Side-chain edits in a minibinder against a Listeria lipoprotein

The target was a lipoprotein from Listeria, possibly one domain of it: MKNKYKTDVKVNNVVPARSAAVVMVEAEKPIQFHTSVIVGFDMRKKELDPSPNVWSEEGNVEGAIVSGLYAKAYKQEFEKLNSVSKQLASEYSFNGINQIAIEKTHASGYEQKYFFVSVSSLDFPKVYQAYIENTAIDPATLQKLFTEVEDFRNKIDIPLTYFNNKKGLPEQNIVDDMGEELKKISGLPKGTYSISVYKNFIVDRVGLPNGDSTDSEEIQK

The starting design was a minibinder of 64 residues: GPYIMTDEQKKRHSRPVKKEFRKKGFKDPYVFRKKDADGNTFLKVNAIFEFVRRNFDVYVPYEN

Backbone model:
Amino acid sequence: MKNKYKTDVKVNNVVPARSAAVVMVEAEKPIQFHTSVIVGFDMRKKELDPSPNVWSEEGNVEGAIVSGLYAKAYKQEFEKLNSVSKQLASEYSFNGINQIAIEKTHASGYEQKYFFVSVSSLDFPKVYQAYIENTAIDPATLQKLFTEVEDFRNKIDIPLTYFNNKKGLPEQNIVDDMGEELKKISGLPKGTYSISVYKNFIVDRVGLPNGDSTDSEEIQK
Amino acid sequence: GPYIMTDEQKKRHSRPVKKEFRKKGFKDPYVFRKKDADGNTFLKVNAIFEFVRRNFDVYVPYEN
Repeated sequence: MKNKYKTDVKVNNVVPARSAAVVMVEAEKPIQFHTSVIVGFDMRKKELDPSPNVWSEEGNVEGAIVSGLYAKAYKQEFEKLNSVSKQLASEYSFNGINQIAIEKTHASGYEQKYFFVSVSSLDFPKVYQAYIENTAIDPATLQKLFTEVEDFRNKIDIPLTYFNNKKGLPEQNIVDDMGEELKKISGLPKGTYSISVYKNFIVDRVGLPNGDSTDSEEIQK
Repeated sequence: GPYIMTDEQKKRHSRPVKKEFRKKGFKDPYVFRKKDADGNTFLKVNAIFEFVRRNFDVYVPYEN
């Protein structure tokens, strides 16, 4: 991680997979993000071989870095999103993802209790390259590099994920109202938003959301 | 030719696509309407398989 991506990571979990291991990592500096990497098992050596087999086919690590850079670029807007997403949870009596689930199972780049940021580094190649050349790159420079990309708002996804406080899925009209409320709020990061509310997570594992959700319409900001 | 989905068509296609991904063992799917460089509309599916989050472009309704 450090040699290729110029960041130190902490291993949060390791899960066996077919001819590989999935390693959940979290970055502390210089950019905050979570991701997973795949470390291939070399059948000839009968051992894990990380050097040629770190999973980067879709650029998941690079995308996680770019998502963290987006949060750095728009710190004030993301502080508002943290506050708004928490207010919505309180208003509608929904819960968010707990911290243990984020650490052990979620690998979605810049991830918070109620939302995460999904972006491809291929849509923002200058952002990623600028970070590699200067890991202390400033927010104003990042903003310029993000906004110069044609239609950049459609290349950044910000799903909000909640869990119902009682059994079952919430009614569609409740989640529709929640989405309409979010649509009216200004000062949030640019991107394509959605709201998904899952069944009560107490029945499911601490980990990943399971089963169906009640979803809002897409919200473009 | 290009398939341009209305908001209502997107909603109808998103739910079946999420269901099919869950049936195939994907977790936490999100579906967004996107356009490619040629202007064709597709569904971007972001979901976790075997603890790795992945993206898929779906240009037609998902078939069983």

Nobody measured binding here; every structure and outcome was a computed prediction.

Relative to the starting design, Y30H strengthened the predicted association with the target. In the binder's first strand, Tyr30 had rested against the target's Phe116 and Pro159 and hydrogen-bonded to its Thr161. Histidine kept the packing and gave up the bond. The binder also shifted, bringing its Lys44 to the target's Ser118 and its Asn46 to the target's Phe116, while its Phe51 and Val52 lost some packing. Perhaps the smaller ring let the strands settle more comfortably. This variant became the running best.

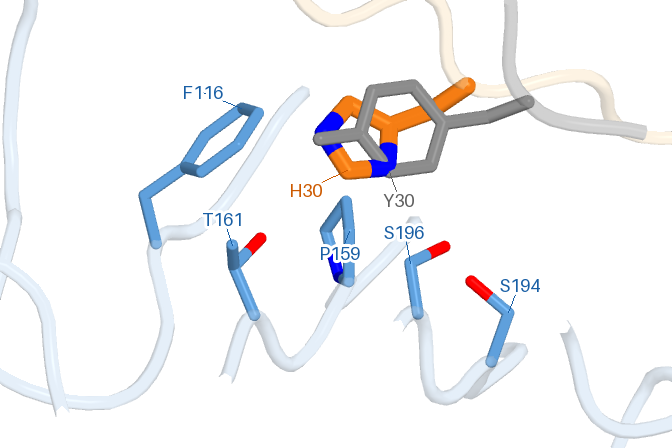
Y30H, with the old side chain gray, the new one orange, and the target's Phe116, Pro159, Thr161, Ser194 and Ser196 blue. Throughout, dashed lines are the polar contacts of just the one model drawn; some don't hold up in repeat predictions, and the text doesn't count them.

Upon P16A, the complex was predicted to form more readily. Neither residue made steady contact with the target from this spot in the binder's first helix, but the pose moved and the binder's Phe51 and Val52 recovered their packing. Proline lacks the backbone hydrogen that helices use for bonding, so alanine may have helped by making the helix more regular. The edit was carried forward with Y30H.

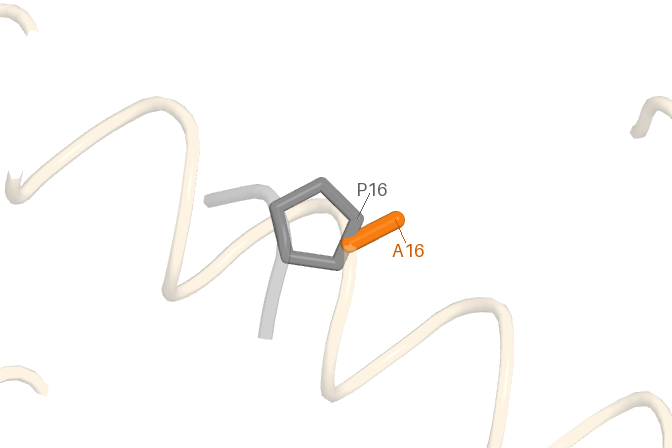
P16A, with no target residue near enough to be drawn.

R22Q was flagged as probably looser than the running best. From the binder's helix, Arg22 had gripped a target loop through a salt bridge to Asp212 and hydrogen bonds to Ser213 and the backbone of Gly211. Glutamine, shorter and uncharged, kept only the backbone bond. The binder's Lys19 picked up a salt bridge to that aspartate, apparently too little compensation, and arginine stayed.

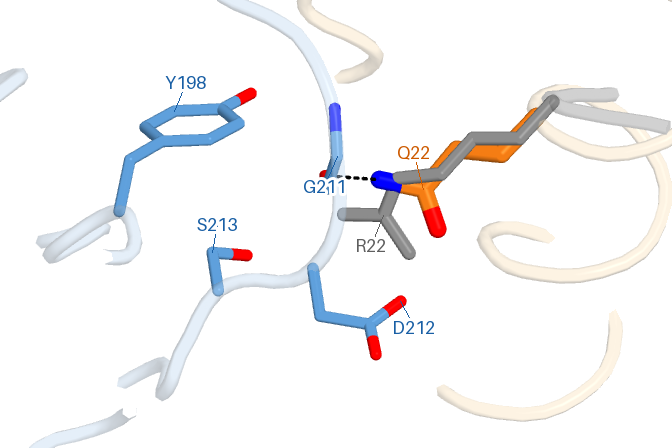
R22Q beside the target's Tyr198, Gly211, Asp212 and Ser213.

K10F, in the binder's helix, had a roughly neutral influence on predicted binding. Lysine had no steady partner, whereas phenylalanine leaned on the target's Glu218, which also gained a salt bridge from the binder's Arg33. Among the losses, the binder's Phe32 left that glutamate and its Lys18 let go of the target's Ser213. The gains and losses may have cancelled, and the edit was not kept.

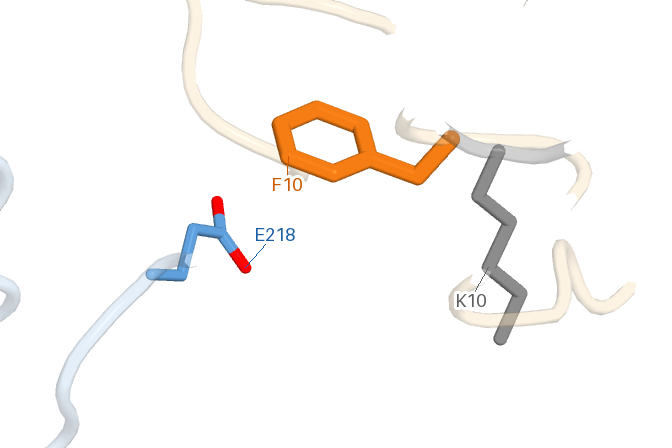
K10F beside the target's Glu218.

With F32I, the binder was predicted to hold the target far less firmly. Phe32, in the binder's first strand, had lain across the target's Asp157, Pro159, Thr192, Ser194 and Glu218. The variant could not be placed reliably, so there were no new contacts to read. Isoleucine is also hydrophobic, which suggests that this patch needed the breadth of a flat ring. Phenylalanine stayed.

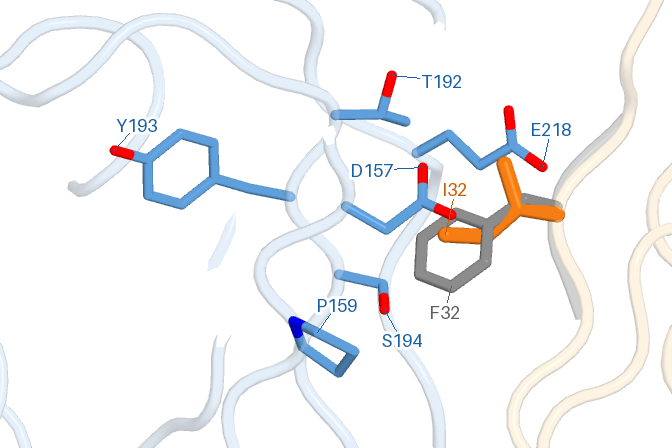
F32I among the target's Asp157, Pro159, Thr192, Tyr193, Ser194 and Glu218.

Our model suggested that D28M greatly hindered recognition of the target. Asp28, in a binder loop, had hydrogen-bonded to the target's Tyr198 and sat against its Pro209. With methionine, no dependable arrangement of the complex emerged. A short carboxylate is a good partner for a tyrosine hydroxyl, and a long, nonpolar side chain probably could not replace it. The edit was dropped.

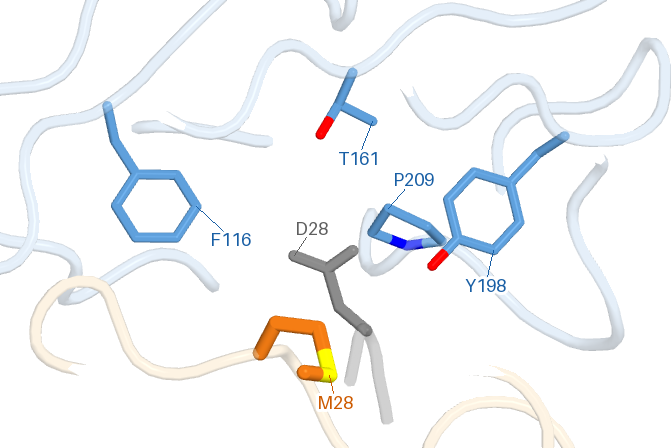
D28M laid onto the earlier design's pose, with the target's Phe116, Thr161, Tyr198 and Pro209.

Relative to the running best, V31H sharply weakened the predicted association. The binder's Val31 had only grazed the target's Glu218, yet the variant had no trustworthy pose, so the contacts did not explain the loss. Valine suits strands well, and histidine may have unsettled the one carrying the binder's His30 and Phe32. Valine was retained.

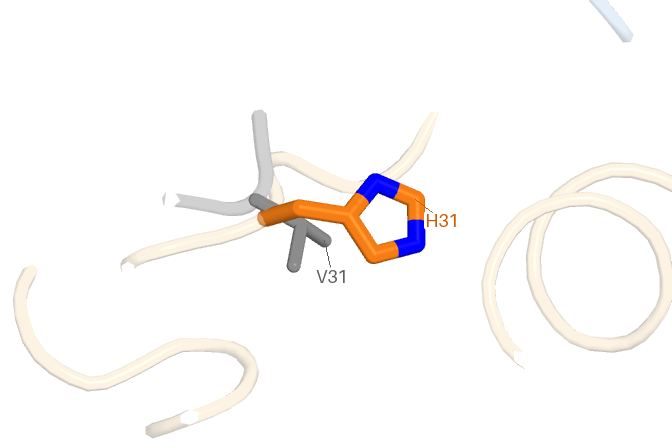
V31H laid onto the earlier design's pose, with no target residue close enough to show.

Upon F32G, the modelled complex formed far less readily. Glycine removed the whole ring that had covered the patch around the target's Pro159, and the binder's placement became uncertain. Lost packing was the likely cause, perhaps compounded by a floppier strand. The running best stood.

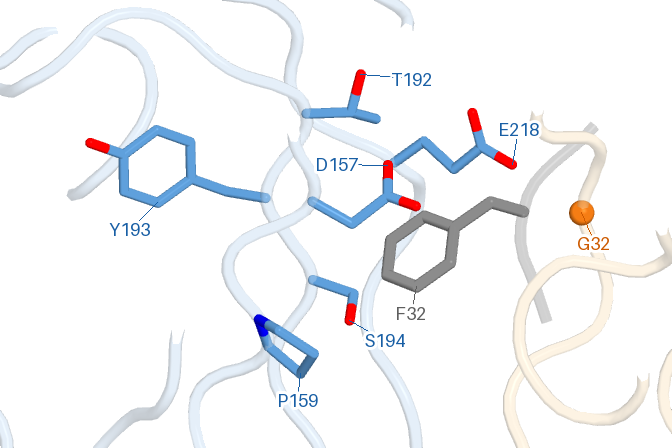
F32G laid onto the earlier design's pose, with the target's Asp157, Pro159, Thr192, Tyr193, Ser194 and Glu218.

The prediction flagged F32H as probably looser than the running best. Histidine kept much of phenylalanine's packing and added hydrogen bonds to the target's Asp157 and Ser194, but it lost the target's Pro159, and the pose shifted, trading contacts elsewhere. The setback was smaller than with isoleucine or glycine. Together, these variants suggested that a flat ring preserved the docking and a larger, nonpolar ring did it better. Phenylalanine again stayed.

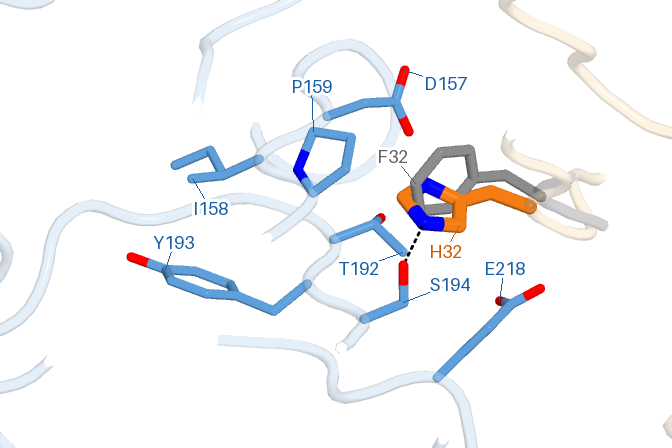
F32H among target residues including Asp157, Pro159, Thr192, Ser194 and Glu218.

N46T, within the binder's second strand, favored predicted binding. Asparagine had touched the target's Phe116 and hydrogen-bonded to its Ser118, while threonine only brushed them. Next door, however, the binder's Lys44 gained a hydrogen bond to that serine's backbone, although its Val52 lost the target's Val22. Threonine branches close to the backbone and suits strands, so it may have steadied this one or made room for the lysine. The edit joined Y30H and P16A in the running best.

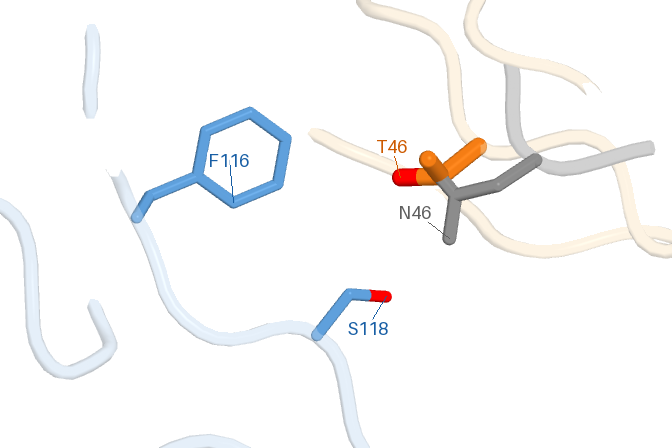
N46T beside the target's Phe116 and Ser118.

With K44T, the binder was expected to hold the target less firmly. Lys44 had reached from the binder's second strand to both the side chain and backbone of the target's Ser118, and had formed a salt bridge with its Asp157. Threonine managed only a hydrogen bond to the aspartate. Here reach and positive charge seemed to matter more than a liking for strands, and lysine remained.

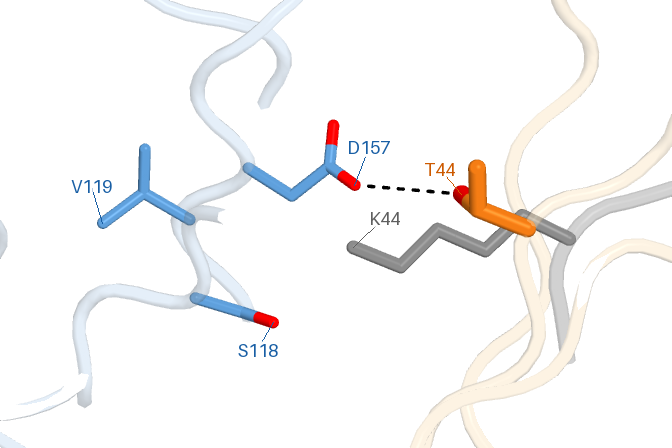
K44T beside the target's Ser118, Val119 and Asp157.

Our model suggested that D28E hindered recognition of the target. Glutamate kept the charge in this binder loop and lay against the target's Tyr198 and Pro209, but aspartate's hydrogen bond to the tyrosine disappeared. The extra carbon probably carried the carboxylate out of position. Taken with the heavier loss for methionine, this pointed to a need for both the acidic group and the short length. Aspartate was kept.

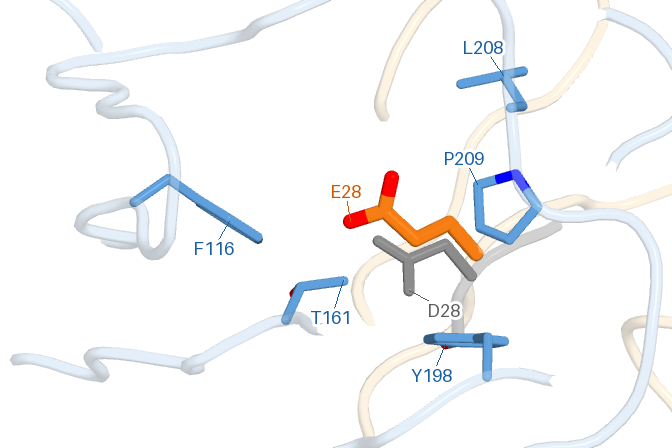
D28E among the target's Phe116, Thr161, Tyr198, Leu208 and Pro209.

Relative to the running best, V52L weakened the computed association. In the binder's third strand, valine had just skimmed the target's Asn60, and leucine made similarly faint contact with the target's Thr105 and His106. The pose shifted, giving the binder's Asp28 and His30 hydrogen bonds to the target's Thr161, and the binder's Arg53 a salt bridge to the target's Glu111. These gains left the decline unexplained, though leucine may have suited the strand less well. The edit was set aside.

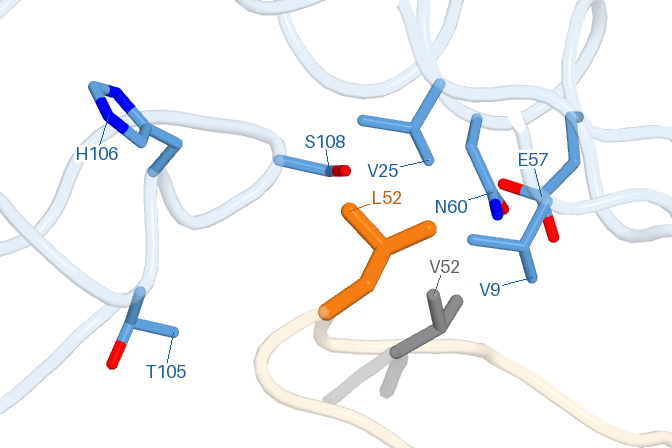
V52L among target residues including Glu57, Asn60, Thr105, His106 and Ser108.

Upon K10F, now in a binder carrying N46T, the complex was predicted to form about as readily. Phenylalanine again met the target's Glu218 where lysine had made no lasting contact, and the binder's Arg33 again gained its salt bridge. As the pose shifted, the binder's Phe32 lost that glutamate and its Lys18 lost the target's Ser213. It looked like another even trade and was not carried forward.

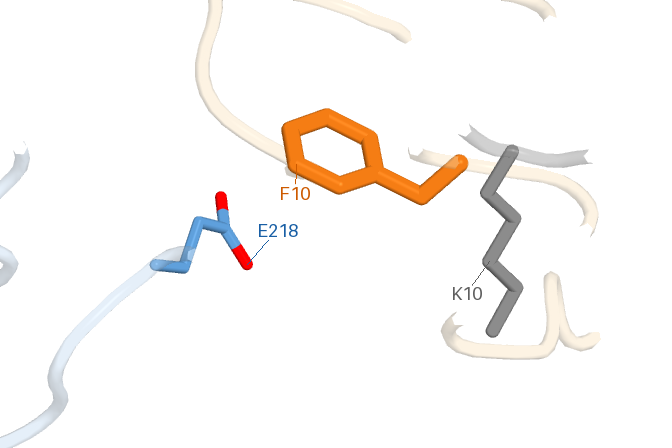
K10F with the target's Glu218.

F49W came out as probably indistinguishable from the running best in predicted binding. Neither ring engaged the target consistently from this position in the binder's second strand, so the extra bulk presumably had little to act on. A new hydrogen bond between the binder's Lys18 and the target's Ser196 brought no clear benefit, and phenylalanine was retained.

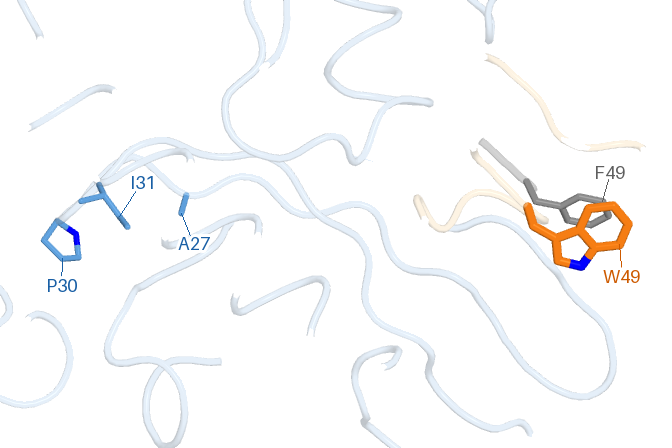
F49W near the target's Ala27, Pro30 and Ile31.

F26L, within a binder loop, had an essentially neutral influence on modelled binding. Neither side chain had a steady partner on the target. Whatever the ring did within the binder, another hydrophobic residue seemed able to do about as well. The running best was unchanged.

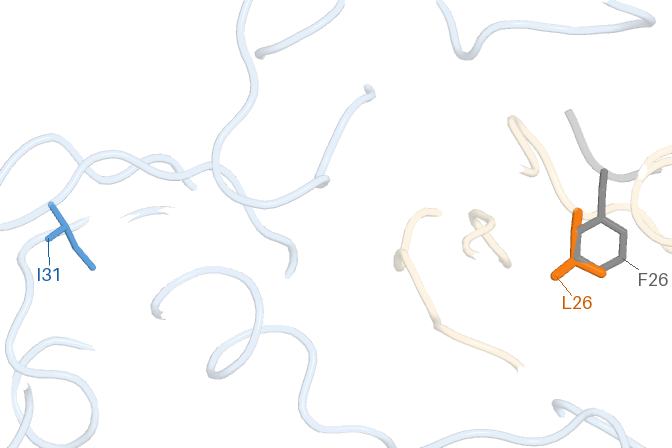
F26L near the target's Ile31.

With R54Y, the binder was predicted to hold the target about as firmly. In the running best, Arg54 of the binder's third strand had no persistent target contact, and tyrosine found none either, although the pose moved. The charge there appeared dispensable, but the ring offered no advantage and was not adopted.

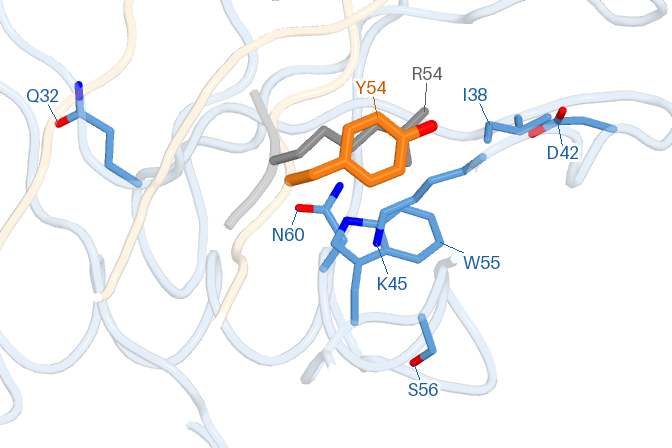
R54Y near target residues including Gln32, Asp42, Trp55, Ser56 and Asn60.

The best design overall therefore carried Y30H, P16A and N46T. It was predicted to be far better than the start, with a confidently modelled interface, and this was its sequence: GPYIMTDEQKKRHSRAVKKEFRKKGFKDPHVFRKKDADGNTFLKVTAIFEFVRRNFDVYVPYEN

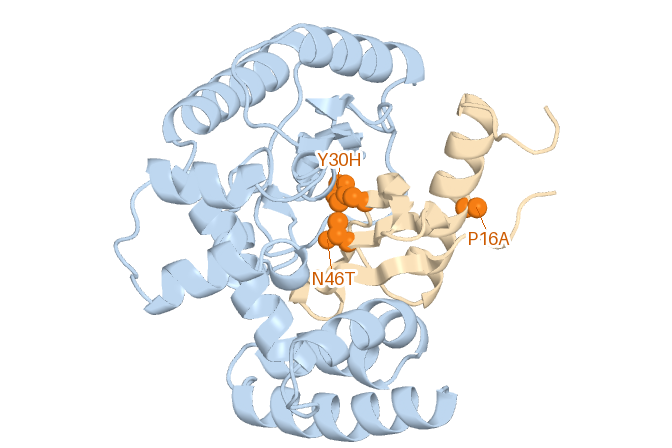
The whole final complex, with the target pale blue, the binder pale orange, and the side chains that differ from the start as orange spheres.

So what did this target want from a binder? On its strands, the predictions favored flat rings: the binder's Phe32 over the patch around the target's Pro159, and a compact histidine at binder position 30 against the target's Phe116 and Pro159. Beside these, they favored polar groups of the proper reach, with the binder's short Asp28 meeting the target's Tyr198 and the binder's long Lys44 spanning the target's Ser118 and Asp157.

The predictions also favored positive charge facing the target's acidic loop, most clearly the binder's Arg22 against the target's Asp212. The binder's Lys11, Lys18 and Lys34 paired with the target's Glu217, Asp215 and Asp157, respectively, though no variant tested those lysines. Behind the contacts, the preferred binder residues were ones that plausibly supported the fold: alanine at 16 in the helix, and threonine at 46 and valines at 31 and 52 in the strands.

The things to avoid in the binder, by these predictions, were removing the ring at 32 or making it polar, lengthening the side chain at 28, putting shorter neutral residues at 22 or 44, and assuming that a strand valine with little contact was free to change. The edits tried at binder positions 10, 26, 49 and 54 made little difference, and added hydrogen bonds alone were no guarantee of tighter predicted binding.